Student: One methionine stands out in this site, lying against the binder's third helix. The target is an HPt domain-containing protein from Arthrobacter, and the binder is an 81-residue minibinder.

Target sequence: MLPALDEAVFATLAQELRSYPEALQFLADFDSMLPGRISRIGAALECGEGEEMTTALLSLHASAAMAGACELQHSTADALTTIRCSGVPLGYAHQLVLQLTDQAQHFTSSYRAFRHEAL

Starting binder: MSELIEELQEVVEKAKEKVVKDPDSLDEVEMLVVKKAVSIYKEFEEDDDDDDELEEFEKIIRKILVKFFVFLFKVKRERKK

The two are predicted to dock like this:
Amino acid sequence: MLPALDEAVFATLAQELRSYPEALQFLADFDSMLPGRISRIGAALECGEGEEMTTALLSLHASAAMAGACELQHSTADALTTIRCSGVPLGYAHQLVLQLTDQAQHFTSSYRAFRHEAL
Amino acid sequence: MSELIEELQEVVEKAKEKVVKDPDSLDEVEMLVVKKAVSIYKEFEEDDDDDDELEEFEKIIRKILVKFFVFLFKVKRERKK
């Protein structure tokens, strides 16, 4: 089972930044941007713009990987593979947006619990 | 390895300069940097490098991207003031 927030990845992030407070700020910023990034993905898939679809997915994937948001990281990687290999099936945009939105809510809840314990 | 990393660092520095001068370009420069990082990763992987070298390359890319995203997040916070 993939964690919503991987604390080992967070530890790596804090080490890379040499700052626990900066790593927490990264998570806060990532969390605040999730609705916009998911909306961009949905819009790109609905329009069928191949480059924009890849771009929006890579943006969320990269930041999720850095933040330790493992569910979001894996789902965006799977989506990139799907659109490359199979294109965009009918109804896929709606299904993916629902999945990513649920995972974002799960990340937000996990992040808030983690932040509370850290503060 | 070092030439590809230098290419990514150059793209990052140009991206930082552009977003300072034109904050509305933030989404554009984010994409340029991420696409470049993916491109150099794929190029390095294609040269049949061993798995240990690929892991080290990925870690270097990650450090660069983390610092770049920290910069971008700071710009976004300043725009909202």

Tutor: That is the target's M66. Binder helix 3 runs past it and the target's L13, E16, F26 and M33, while helix 2 faces target R37, T55, L58 and S59. Every structure and binding effect we discuss is inferred by computation, not observed. Substitutions are always in the binder, and each variant is compared with the parent, the best design so far.

Student: What about K42E with L54I? Neither old residue keeps contact with the target.

Tutor: The pair is predicted to be tolerated, and the parent stays. The new side chains also sit clear of the target, which probably explains the lack of effect.

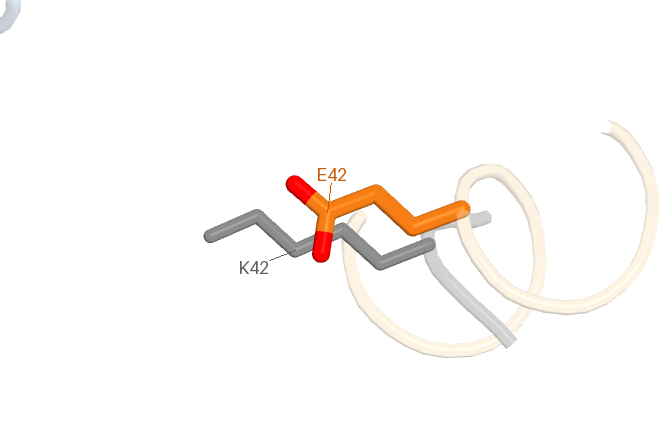
Close-up of K42E, with no target residue near enough to draw; in the close-ups, old side chains are gray, new ones orange and target residues blue. Throughout, dashed lines are the polar contacts of just the one model drawn; the text follows the consensus of the predictions, so the two can differ.

Student: Next come R62Y, K67R and F73L in helix 3. R62 forms a salt bridge with target E16 and hydrogen bonds to the backbone of target A65 and M66. K67 grazes E16, and F73 rests on target F26, D29 and M33.

Tutor: This variant is predicted to weaken binding greatly. Y62 keeps only a contact with target M66, and R67 still just grazes E16. L73 keeps its partners, but binder F69 loses target F26. Losing arginine's polar links and shrinking an aromatic side chain could both contribute.

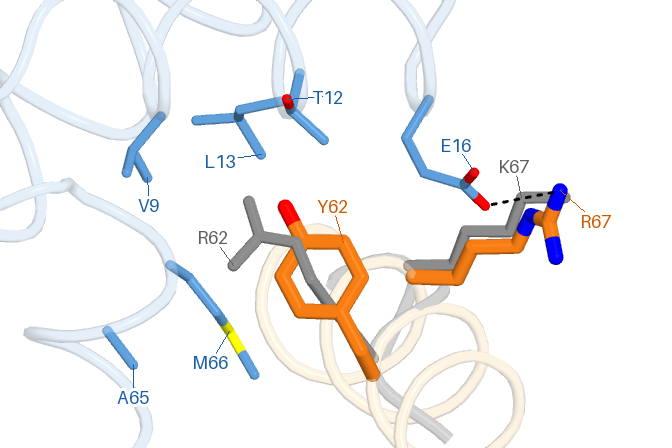
R62Y and K67R, with target residues including E16, A65 and M66.

Student: And V38H, I40L, V66L and K76Y? V38 touches target L58, I40 has no partner, V66 meets target L13, L17 and M66, and K76 lies on target M33.

Tutor: Together they are predicted to be advantageous, giving a new parent. L66 also reaches target E16 and F26, and Y76 adds a hydrogen bond to target S32. H38 stays on L58, L40 stays out of contact, and binder E30 gains a salt bridge to target R40. Leucine may fill the hydrophobic patch better than valine, though no substitution can take sole credit.

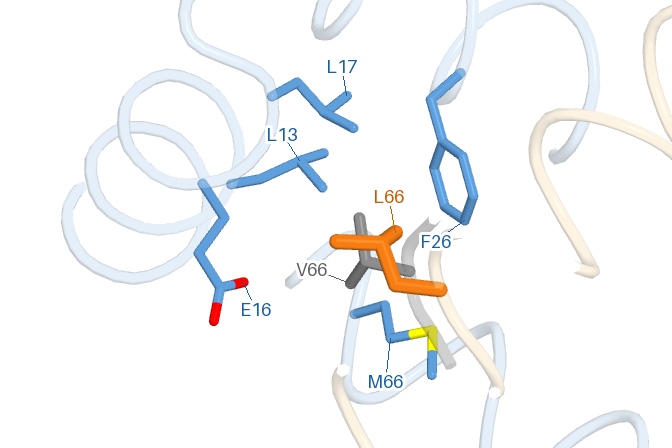
V66L amid target L13, E16, L17, F26 and M66.

Student: What happens with E30K and L66R? E30 pairs with target R37 and R40 and hydrogen bonds to target S59, while L66 occupies that hydrophobic patch.

Tutor: Binding is predicted to weaken, and the binder shifts position. R66 pairs with target E16 and touches A65 and M66, but leaves L13, L17 and F26. K30 only brushes S59. A positive charge probably suits the neighborhood of the target's arginines poorly.

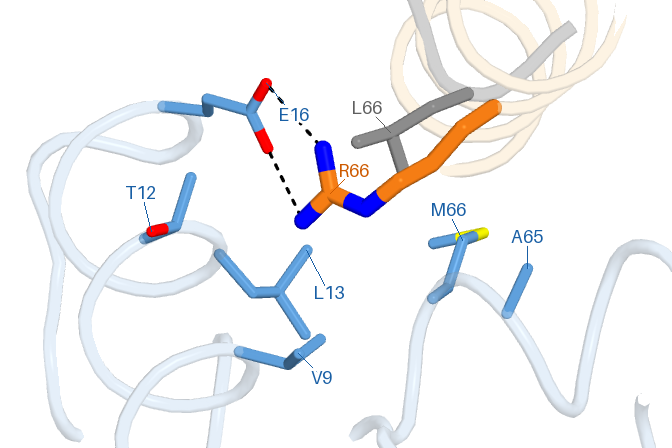
L66R near target L13, E16, A65 and M66, with the old binder laid onto the new pose.

Student: Take E30A, M31F, L66F and K80F. Besides the contacts of E30 and L66, M31 touches target R40, T55 and A56, and K80 hydrogen bonds to target S32.

Tutor: The set is predicted to be damaging, again with a shifted pose. A30 cannot form salt bridges, and F80 loses contact. F31 moves to target T54, T55 and L58, while F66 gains target T12 but leaves L17 and F26. The added bulk may displace a binder already missing its glutamate anchor.

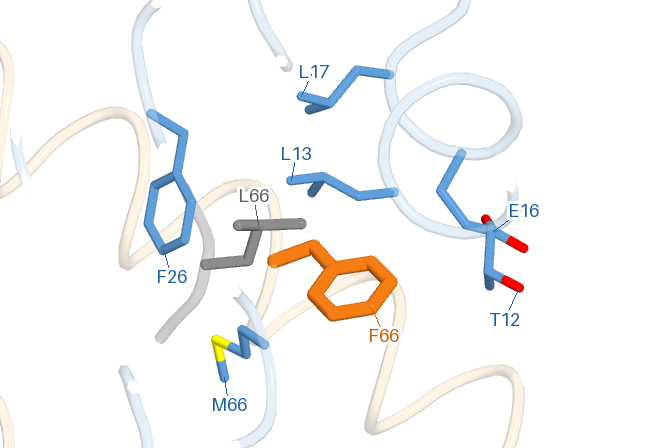
L66F with target T12, L13, E16, L17, F26 and M66.

Student: How about L65F, L66K and F69M? L65 skims target M66, L66 fills its patch, and F69 contacts target F26, A62, S63 and M66.

Tutor: These are predicted to be tolerated, without replacing the parent. F65 touches target A62, M69 keeps only M66, and K66 lies along M66 and pairs with target E16 as binder R62 lets go. Binder R77 gains a salt bridge to target E22. New charge pairs may offset the lost packing, but the contacts don't fully explain the result.

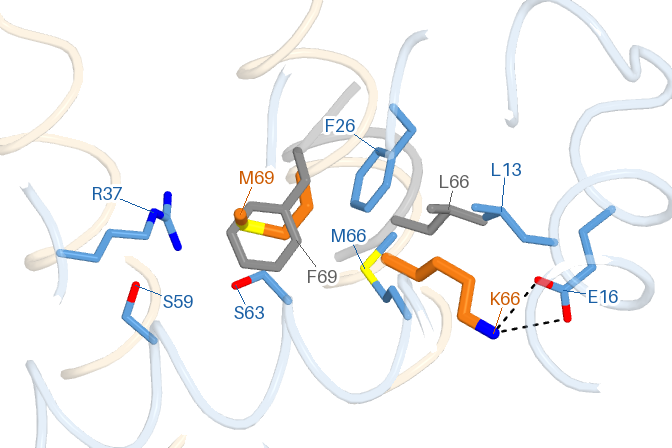
L66K and F69M, with target residues including L13, E16, F26 and M66.

Student: In helix 2 we have L26A, D27Q and M31G. L26 brushes target M33, D27 pairs with target R40, and M31 lies against R40, T55 and A56.

Tutor: This trio is predicted to strengthen binding and becomes the parent. A26 leaves the interface, Q27 rests against R40, and G31 hardly reaches T55. Binder L65 settles on target M66, while E30 loses its bridge to R40. Smaller side chains might let the helices seat better, though the contacts offer no clear explanation.

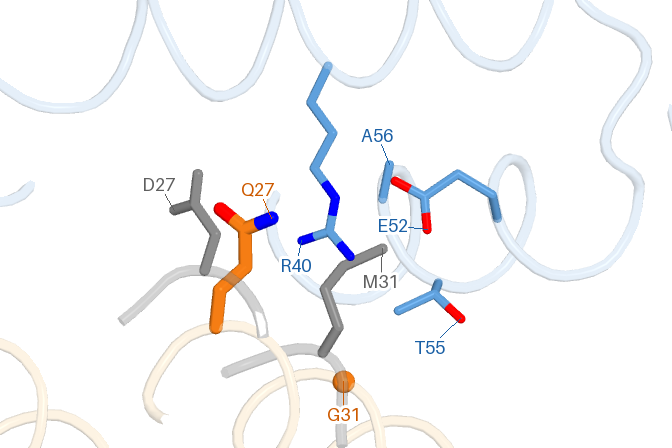
M31G and D27Q near target R40, E52, T55 and A56.

Student: What of K63Y, L66W and F73K? K63 grazes target E16, L66 retains its patch, and F73 covers target F26, D29, F30 and M33.

Tutor: They are predicted to be severely damaging. No reliable binding arrangement emerges, so new contacts can't be described. Tryptophan may be too large for the patch, and lysine would put a charge on a mostly hydrophobic surface.

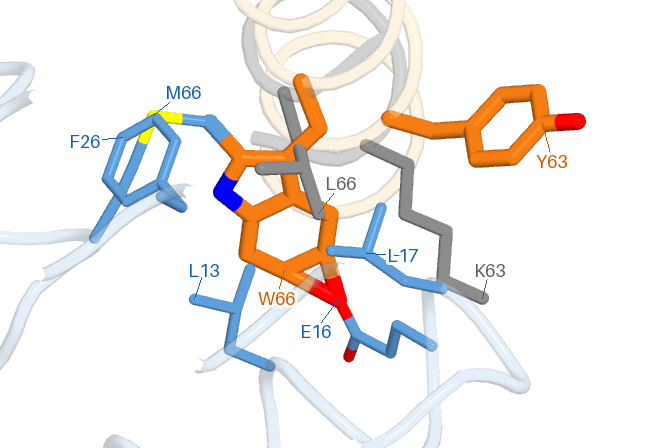
L66W and K63Y, with target L13, E16, L17, F26 and M66.

Student: Then E30Y, V34Q and F69I? E30 bonds to target R37 and S59, V34 touches target L58 and S59, and F69 meets target F26, S63 and M66.

Tutor: A large weakening of binding is predicted. Y30 lies against R37 and bonds to the S59 backbone, but offers no charge. Q34 brings a polar group to target L58 and A62, and I69 loses S63. The missing salt bridge is a plausible cause, though the others may add to it.

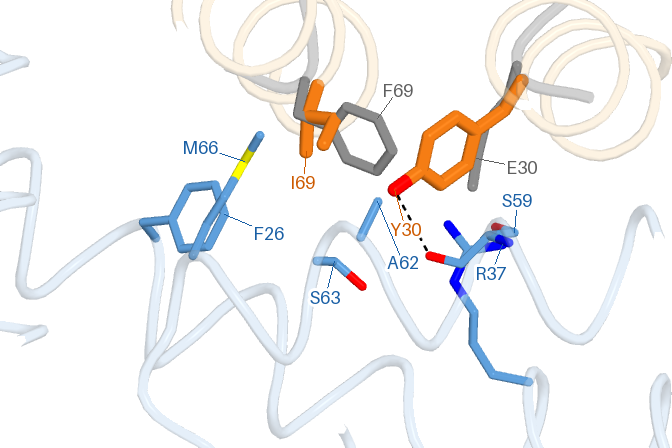
F69I and E30Y, with target residues including F26, R37, S59 and M66.

Student: Consider K67P and K80A. K67 now has no lasting partner, and K80 only skims target S32.

Tutor: The pair is predicted to be advantageous and is carried forward. Neither new residue contacts the target, but binder R62 gains a hydrogen bond to the target's A65 backbone, and binder V70 meets target L17. Proline usually strains a helix, so a small adjustment of helix 3 is conceivable, but the cause is uncertain.

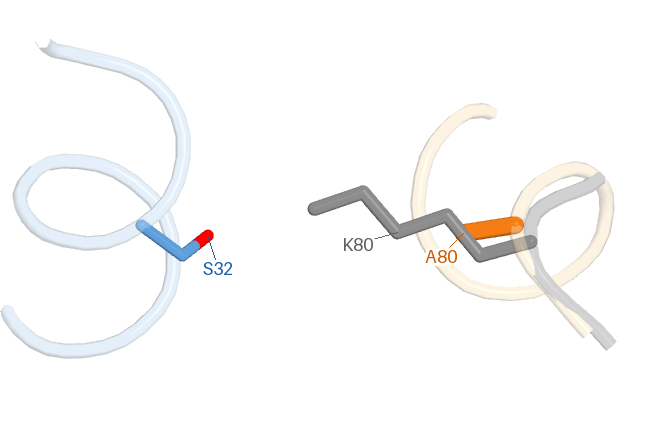
K80A beside target S32.

Student: What about E30D, G31K and L65Y? E30 still holds target R37 and S59, G31 is just within reach of target T55, and L65 touches target M66.

Tutor: That combination is predicted to weaken binding sharply. The shorter D30 keeps R37 but loses S59. K31 pairs with target E52, yet sits near the like charge of target R40. Y65 stays on M66, while binder V70 loses target F26. Shorter reach and charge repulsion may both matter.

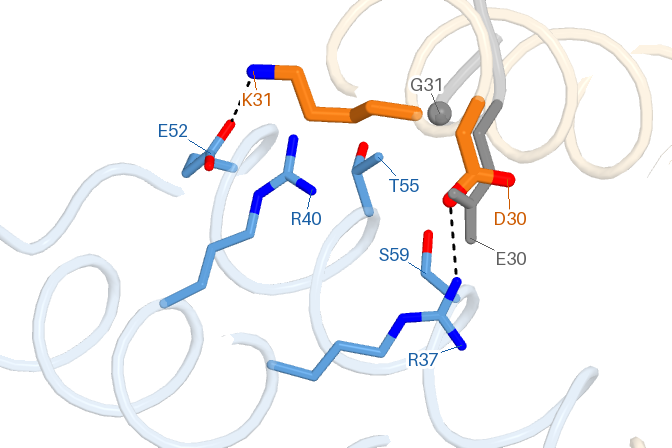
E30D and G31K among target R37, R40, E52, T55 and S59.

Student: Now F69W, F73M, Y76L and R77H. F69 and F73 flank target F26, Y76 rests on target M33, and R77 touches target Q25 and pairs with D29.

Tutor: These are predicted to be highly damaging. W69 hydrogen bonds to target S63, and M73 and L76 keep their partners. However, H77 trades the salt bridge for a hydrogen bond to target S32, and binder L66 loses F26. Similar contacts may hide a poorer fit.

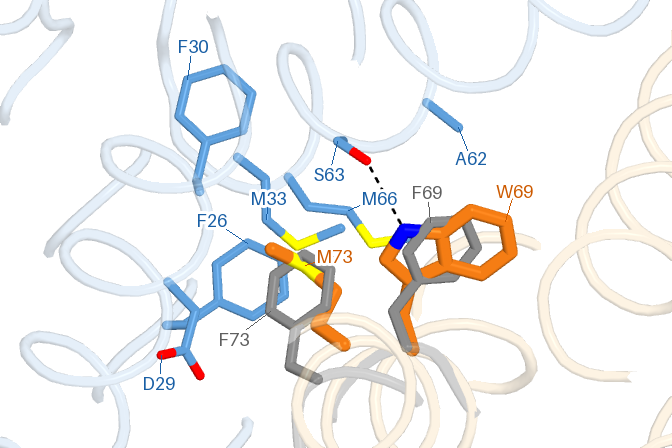
F73M and F69W, with target residues including F26, F30, M33 and S63.

Student: And K35L with S39E? K35 forms a salt bridge with target E51, while S39 has no partner.

Tutor: The predicted effect is neutral, so the parent remains. L35 lies against target E51 and T55, and E39 stays free. Packing may compensate for the lost charge pair.

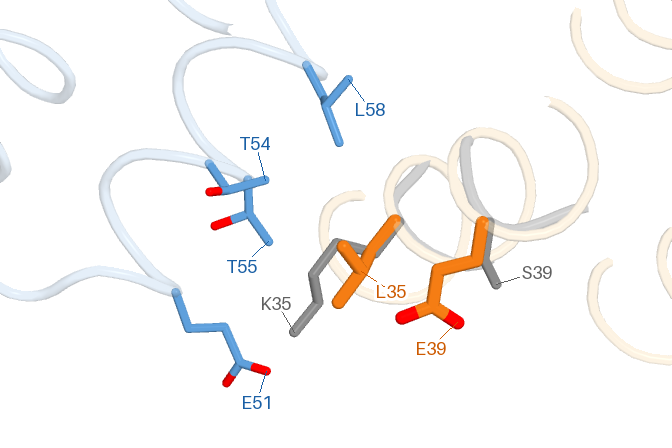
K35L and S39E near target E51, T54, T55 and L58.

Student: What do L65I, L66N, F69Y and F73Y do? L65, L66 and F69 surround target M66, and F73 covers target F26, D29, F30 and M33.

Tutor: Binding is predicted to weaken substantially. I65 loses contact, and N66 bonds to target E16 but leaves L17 and F26. Y69 bonds to the target's S59 backbone and Y73 to its R37, while binder E30 loses its bond to S59 and R62 its bridge to E16. The new polar groups may compete with existing partners.

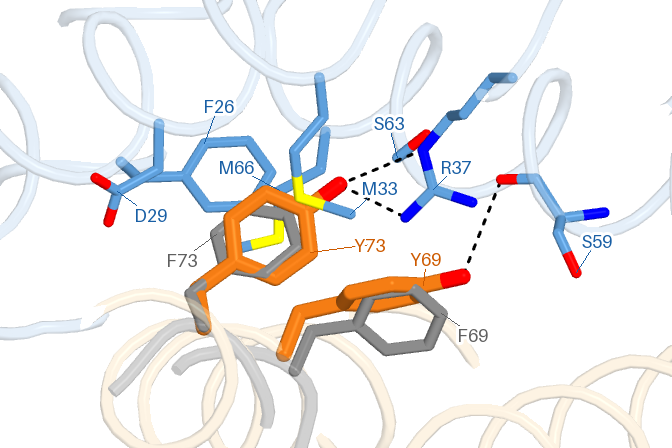
F73Y and F69Y, with target residues including F26, M33, R37 and S59.

Student: Suppose K35L comes with K81Q? K35 pairs with target E51, and the terminal K81 touches nothing on the target.

Tutor: This is predicted to be tolerated, with no change of parent. L35 again meets target E51 and T55, and Q81 remains free, suggesting neither lysine is essential.

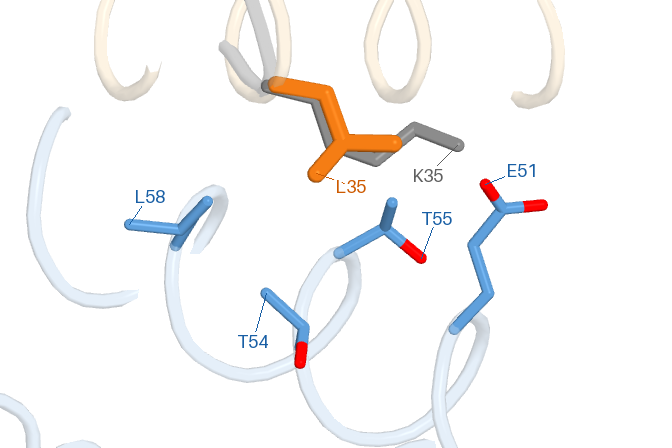
K35L with target E51, T54, T55 and L58.

Student: How do R62W, F69E and R77K fare? R62 holds target E16 and the backbone of A65 and M66. F69 touches target F26, S63 and M66, and R77 pairs with target D29.

Tutor: They are predicted to be damaging. K77 preserves the salt bridge, but W62 and E69 each keep only target M66. Tryptophan cannot reproduce arginine's polar links, and glutamate probably suits the hydrophobic surface badly.

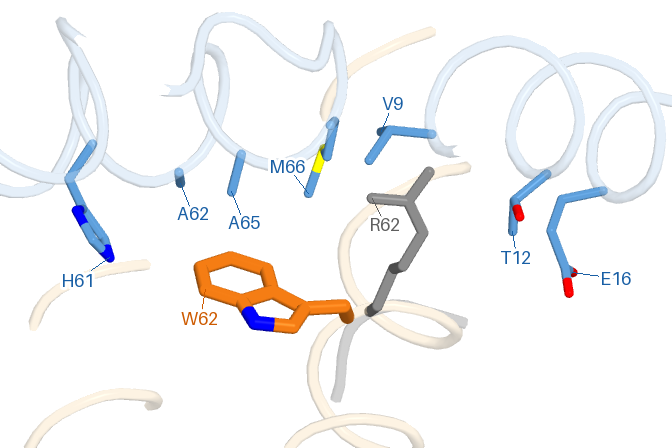
R62W, with target residues including E16, A65 and M66.

Student: And S25T with K35L? S25 is away from the target, and K35 has its bridge to target E51.

Tutor: Predicted binding is essentially unchanged, and the parent stands. T25 makes no contact, and L35 lies on target E51 and T55, so that salt bridge again looks replaceable.

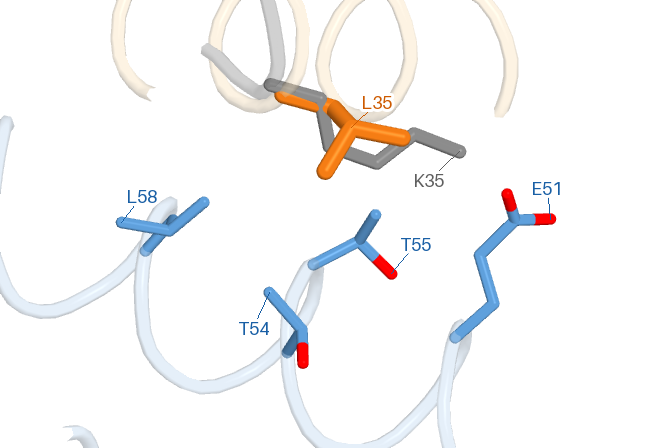
K35L alongside target E51, T54, T55 and L58.

Student: Which design is best overall?

Tutor: The one carrying L26A, D27Q, M31G, V38H, I40L, V66L, K67P, K76Y and K80A. It is predicted to bind far better than the start, with a confidently modelled interface.

Final binder: MSELIEELQEVVEKAKEKVVKDPDSAQEVEGLVVKKAHSLYKEFEEDDDDDDELEEFEKIIRKILLPFFVFLFKVYRERAK

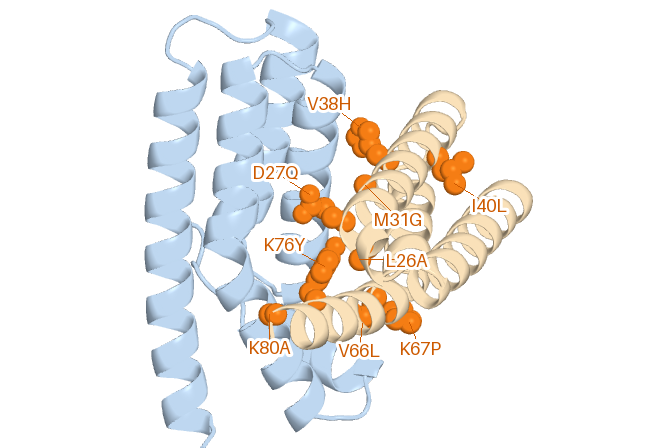
The whole final complex, with the target pale blue, the binder pale orange and side chains that differ from the start as orange spheres.

Student: So what does this target want?

Tutor: The predictions favor a hydrophobic face on binder helix 3, with L66, F69, V70 and F73 covering target L13, L17, F26, M33 and M66, and Y76 beside M33. Around it they favor binder R62 against target E16 and the nearby backbone, a positive residue at 77 for target D29, and E30 reaching target R37 and S59. On helix 2, they favor glycine at 31 and V34 against target L58, while 35 accepts lysine or leucine.

They disfavor variants that replace E30, R62 or F73, put large rings at 66, or bring positive charge near target R37 and R40. Positions 66 and 69 have some latitude, since lysine and methionine are tolerated there alongside L65F. Because these substitutions come in groups, each preference for a single position remains an inference.